# Sequence changes in a minibinder against a DUF4242 domain-containing protein

The target was a DUF4242 domain-containing protein from Pseudomonadota.

Target sequence: MNNYIVTHTFKSKEAKEAFAKAGEGISEEEQIQSMTGENAACQMSWETPGDSLTMFCYWKAKSPDDVNTMLADYNEFFEPHQFELTNEPIKFTA

Starting binder sequence: SNESLAQLERKAKFYRGKLKRLRKGYKEAVADGNKELAEIFKKAIERAERKLAETLALMKIKMQ

All structures and binding outcomes described here came from computational prediction, and none was measured.

Step 1. The starting binder, the first baseline, was changed from L to I at position 22 and from F to I at position 41. L22, in helix 1, had rested on target A22, and F41, in helix 2, on target A18 and K21. The pair was predicted to impair binding and was dropped. No reliable bound arrangement emerged. Isoleucine branches close to the backbone and may have fitted poorly at either site, but the two effects could not be separated.

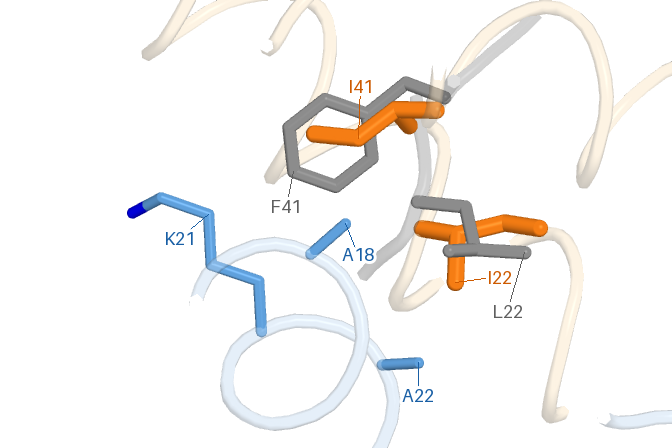
L to I at position 22 and F to I at position 41, with old side chains in gray, new ones in orange and target A18, K21 and A22 in blue. The close-ups each come from a single predicted structure, whose polar contacts are dashed; the text follows the consensus of the predictions, so the two can differ.

Step 2. Helix 1 was changed from F to W at position 14 and from K to F at position 18. F14 had lain against target S34, while K18 had only grazed target D73 and Y74. This design was predicted to bind far more tightly and became the baseline. W14 reached target E30 as well as S34, and F18 settled against target D73 and Y74. Among other adjustments, binder K43 met target E76, and binder R21 moved from target E24 toward A22. Broader coverage by the new side chains probably helped, although neither change was tested alone.

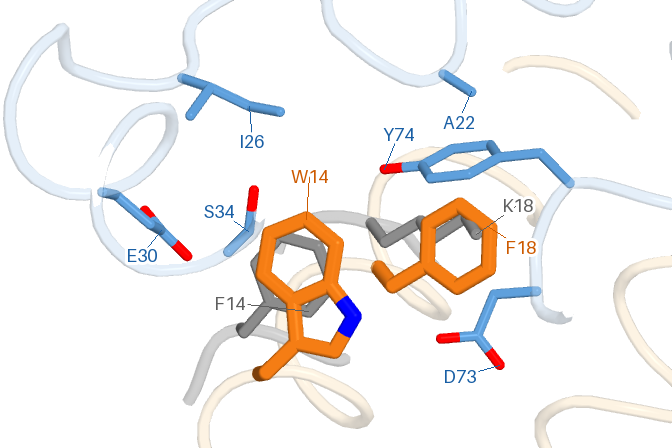
F to W at position 14 and K to F at position 18, with target residues including E30, S34, D73 and Y74.

Step 3. The change was R to V at position 47, in helix 2, where arginine had touched target A72 and formed a salt bridge with target D73. Predicted binding was about the same, and the baseline stood. V47 made only a glancing contact with target E76. The salt bridge apparently added little, as is common for charge pairs that compete with water.

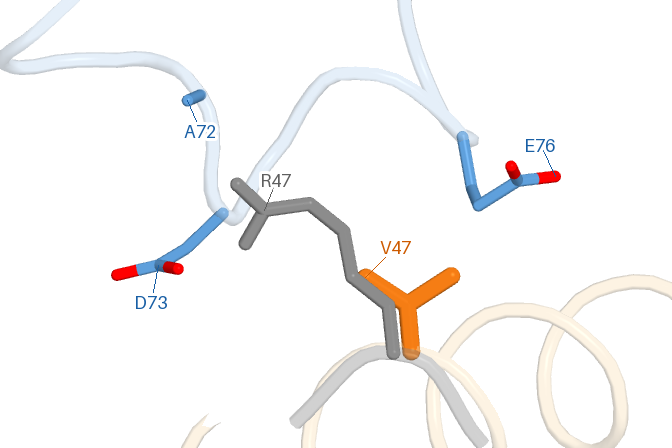
R to V at position 47, with target A72, D73 and E76.

Step 4. A change of F to R at position 18 replaced the ring lying against target D73 and Y74. The modelled interaction held roughly steady, so F18 stayed. R18 still leaned on target Y74 and formed a hydrogen bond to the backbone of target D73. Arginine's flat, charged end can lie against an aromatic ring, which may have let it stand in for phenylalanine.

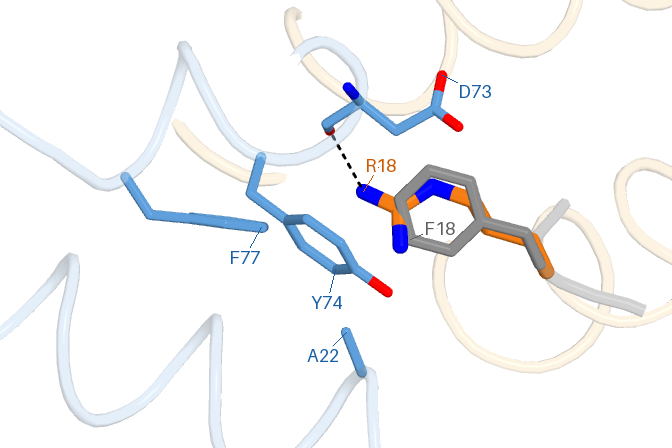
F to R at position 18, with target A22, D73, Y74 and F77.

Step 5. The tryptophan covering target E30 and S34 was replaced, W to N at position 14. The variant was predicted to bind about as well as the baseline and was not adopted. N14 merely brushed target E30. A large ring thus seemed dispensable here, which pointed indirectly to position 18 as the more important site in step 2.

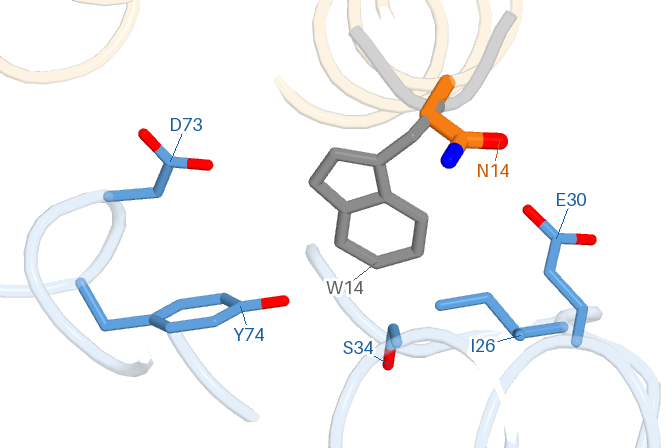
W to N at position 14, with target I26, E30, S34, D73 and Y74.

Step 6. The same residue, in contact with target E30 and S34, was changed from W to Y at position 14. Binding was predicted to be essentially unchanged, and W14 remained. Y14 exchanged those contacts for a hydrogen bond to target D73, further suggesting that this site tolerated different chemistries.

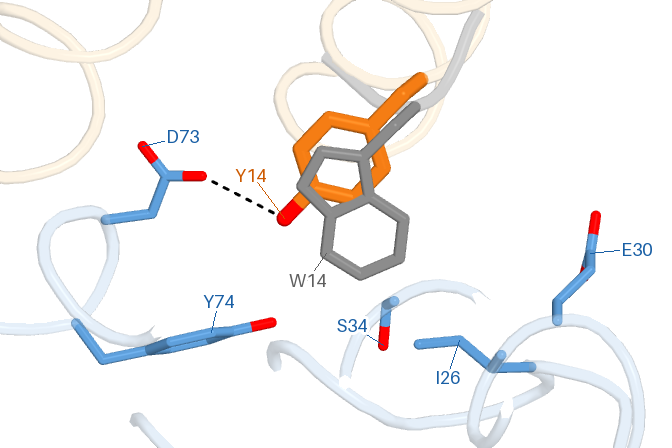
W to Y at position 14, with target I26, E30, S34, D73 and Y74.

Step 7. This step combined F to V at position 18 with L to F at position 37. F18 had rested on target D73 and Y74, and L37, in helix 2, on target E14, E17 and A18. The modelled interaction became much weaker, and both changes were discarded. V18 kept only target D73, while F37 touched target E14, A15, A18 and F77. The binder shifted, gaining contacts with target Q33 and M70 but losing the hydrogen bond from its Y15 to target D73. Valine may have been too short to reach target Y74, or the new ring may have displaced the binder.

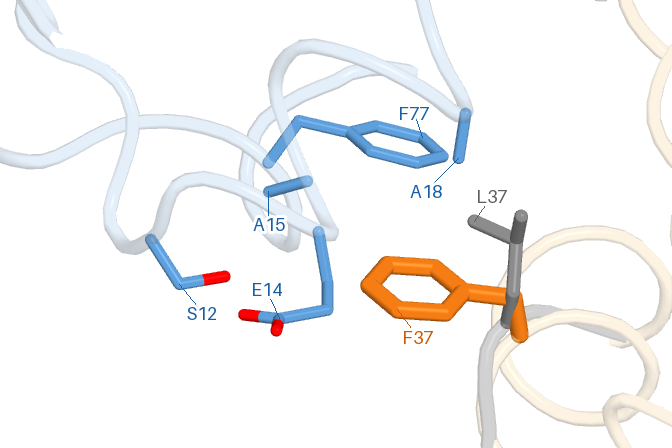
L to F at position 37, with the old binder laid onto the new pose and target S12, E14, A15, A18 and F77 drawn.

Step 8. Helix 1 was changed from L to F at position 22, where leucine had lightly touched target A22 and F77. Predicted to bind far worse, the variant was set aside. F22 pressed more fully against both residues and binder W14 gained a hydrogen bond to target D73, but binder R21 no longer rested on target A22. The ring was possibly too bulky to fit without disturbing its neighbours.

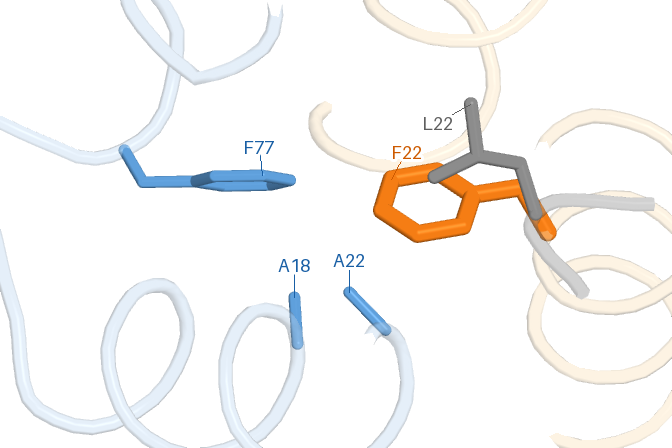
L to F at position 22, with target A18, A22 and F77.

Step 9. A charge in helix 2 was reversed, E to K at position 36. The glutamate had sat close to target E14, which was also negative. The change was predicted to improve binding and entered the baseline. K36 lay along target E14 and formed a salt bridge with it, so the gain most likely came from turning repulsion into attraction.

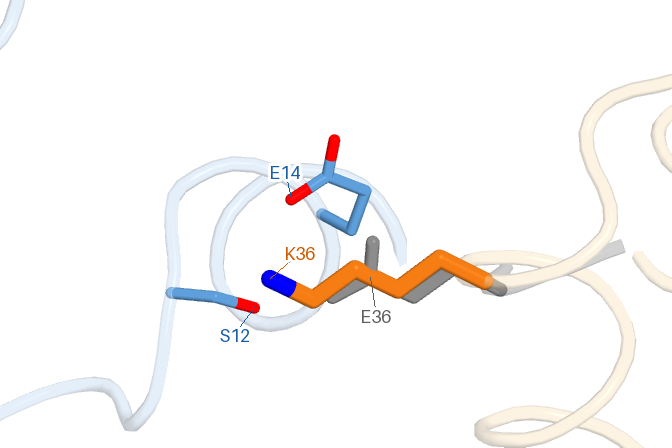
E to K at position 36, with target S12 and E14.

Step 10. The loop at the binder's N terminus was changed from S to T at position 4, a site with no lasting target contact. There was no appreciable effect on predicted binding, and S4 was retained. T4 also stayed clear of the target, presumably too distant to matter.

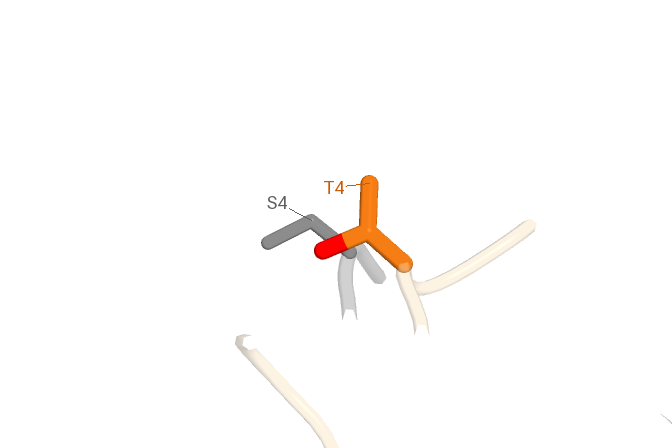
S to T at position 4, with no target residue near enough to be drawn.

Step 11. The change was N to Y at position 34, in the loop between the binder's helices, where asparagine had just reached target E14. The design was predicted to bind more weakly and was not kept. Y34 found no stable partner on the target, and the contacts did not explain the loss. One possibility is that asparagine, which readily adopts turn conformations, better supported the loop.

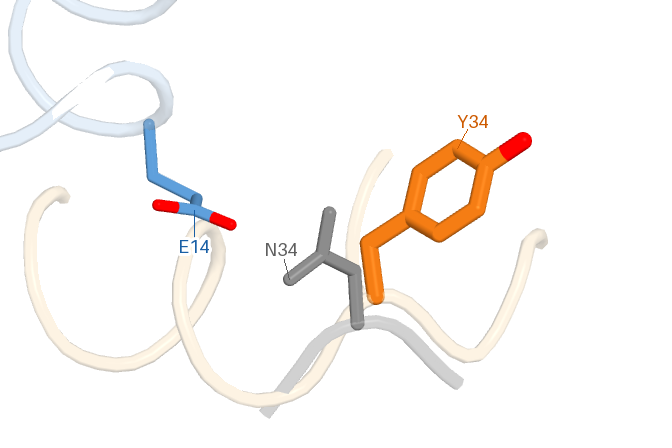
N to Y at position 34, with target E14.

Step 12. Helix 2 was changed from I to N at position 40, where isoleucine had nestled against target E14, A15 and F77. This was predicted to impair binding severely, so I40 stayed. N40 lost those contacts and only skimmed target E76. A polar amide was probably a poor partner for the nonpolar surface of target A15 and F77.

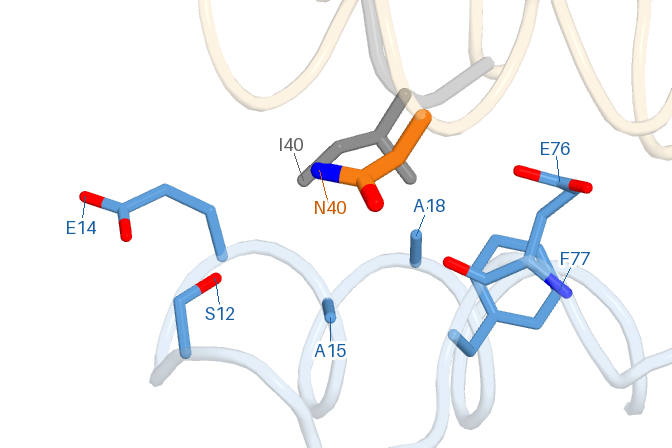
I to N at position 40, with target residues including E14, A15, E76 and F77.

Step 13. A change of F to L at position 41 replaced the ring resting on target A18 and K21. The modelled interaction grew stronger, and this design became the baseline. L41 touched only target A18. In helix 1, binder L22 closed onto target A22 and binder K24 formed a salt bridge with target E24, although binder E28 also approached that negative charge. The smaller, still nonpolar side chain may have let helix 1 sit closer. Isoleucine, tried here in step 1, has the same size but a different shape, and had come with a second change.

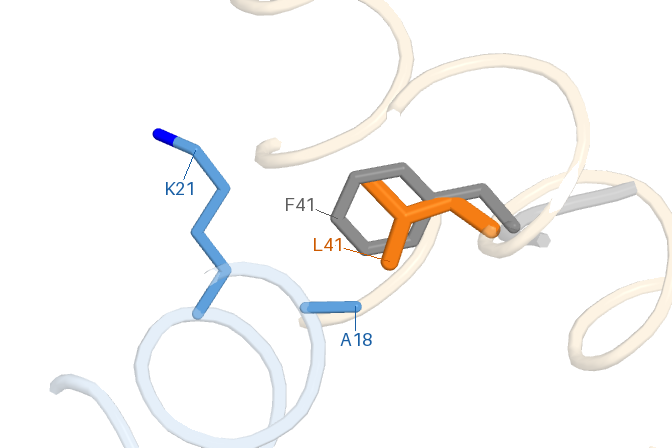
F to L at position 41, with target A18 and K21.

Step 14. With L41 in place, the binder was changed from L to F at position 22, where leucine now lay against target A22. The variant was predicted to bind much more weakly and was rejected. F22 touched target A22 and F77, and binder A44 and R47 gained hydrogen bonds. However, binder W14 lost target E30, binder F18 lost target D73, and the salt bridge from binder K24 to target E24 broke. As in step 8, the ring seemed to unsettle helix 1, even with a smaller residue at position 41.

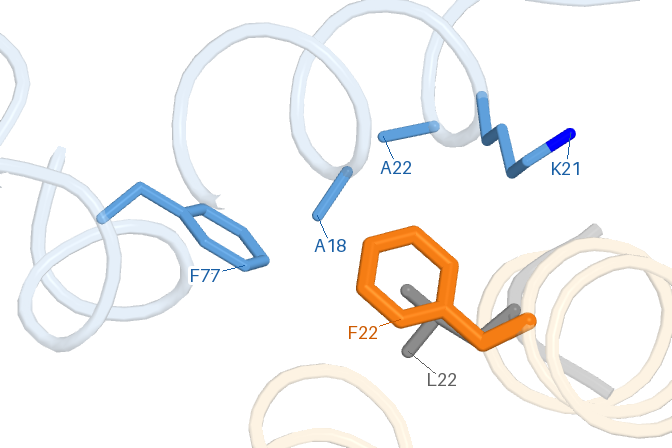
L to F at position 22, with target A18, K21, A22 and F77.

Step 15. Helix 1 received R to K at position 10 and K to R at position 24. R10 had made no persistent target contact, whereas K24 had formed the salt bridge with target E24. The design was predicted to bind about equally well, leaving the baseline in place. K10 remained free of the target, and R24 formed a hydrogen bond to the backbone of target E24. One polar contact had apparently replaced another of similar value.

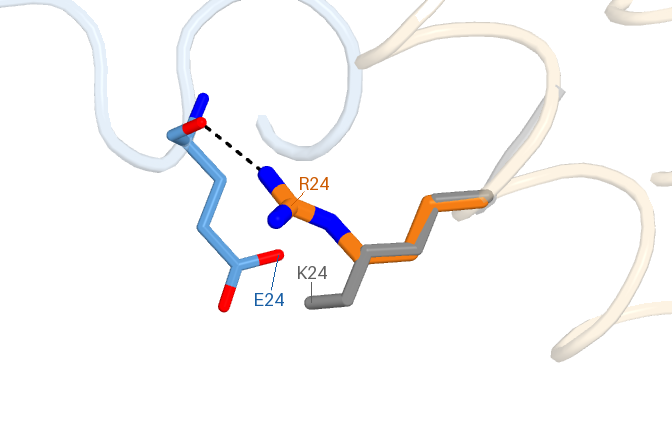
K to R at position 24, with target E24.

Step 16. The changes were W to R at position 14 and L to K at position 37. W14 had touched target I26, E30 and S34 and formed a hydrogen bond to target D73, while L37 had spanned target E14, E17, A18 and K21. Together they were predicted to impair binding, and neither was kept. R14 only grazed target E30 and S34. K37 formed a salt bridge with target E17 but left target A18 and K21, and binder L22 and K24 lost their contacts. Given the tolerance seen at position 14, the loss of nonpolar contact at position 37 seemed the likelier cause, though it was not isolated.

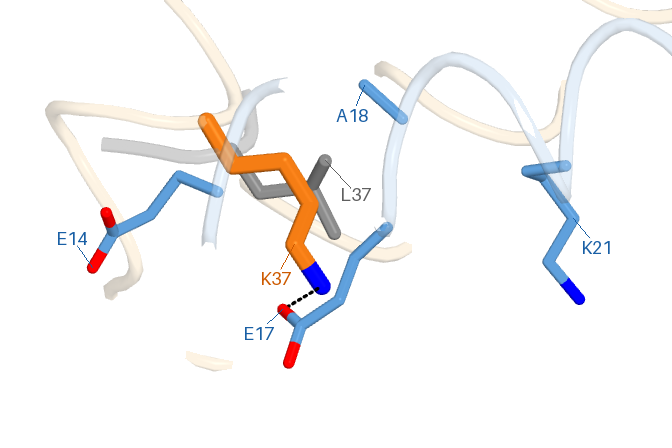
L to K at position 37, with target E14, E17, A18 and K21.

The best design was that of step 13, which was predicted to bind far better than the starting binder and had a confidently modelled interface. It carried F to W at position 14, K to F at position 18, E to K at position 36 and F to L at position 41.

Final binder sequence: SNESLAQLERKAKWYRGFLKRLRKGYKEAVADGNKKLAEILKKAIERAERKLAETLALMKIKMQ

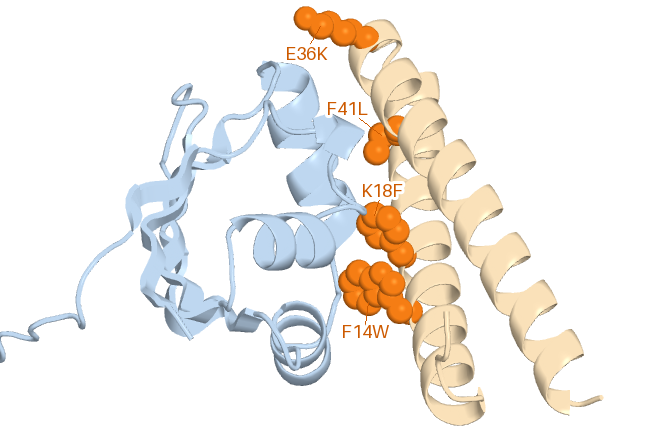
The whole final complex, with the target in pale blue, the binder in pale orange and side chains that differ from the start as orange spheres.

Overall, the predictions favored medium-sized nonpolar side chains against target A15, A18, A22 and F77, supplied by binder L22, L37, I40 and L41. Single changes supported isoleucine over asparagine at position 40 and leucine over phenylalanine at positions 22 and 41, whereas the case for L37 rested on paired changes. Around this core, the predictions favored lysine at binder position 36, opposite target E14, and apparently a broad, flat group, from phenylalanine or arginine, at position 18 against target D73 and Y74. Binder positions 14 and 47 were more forgiving, and binder Y15 and R21 made hydrogen bonds to the target but were never varied. The predictions argued against aromatic bulk at binder position 22, a small polar residue at position 40, a negative charge at position 36 and tyrosine in place of the loop asparagine at position 34.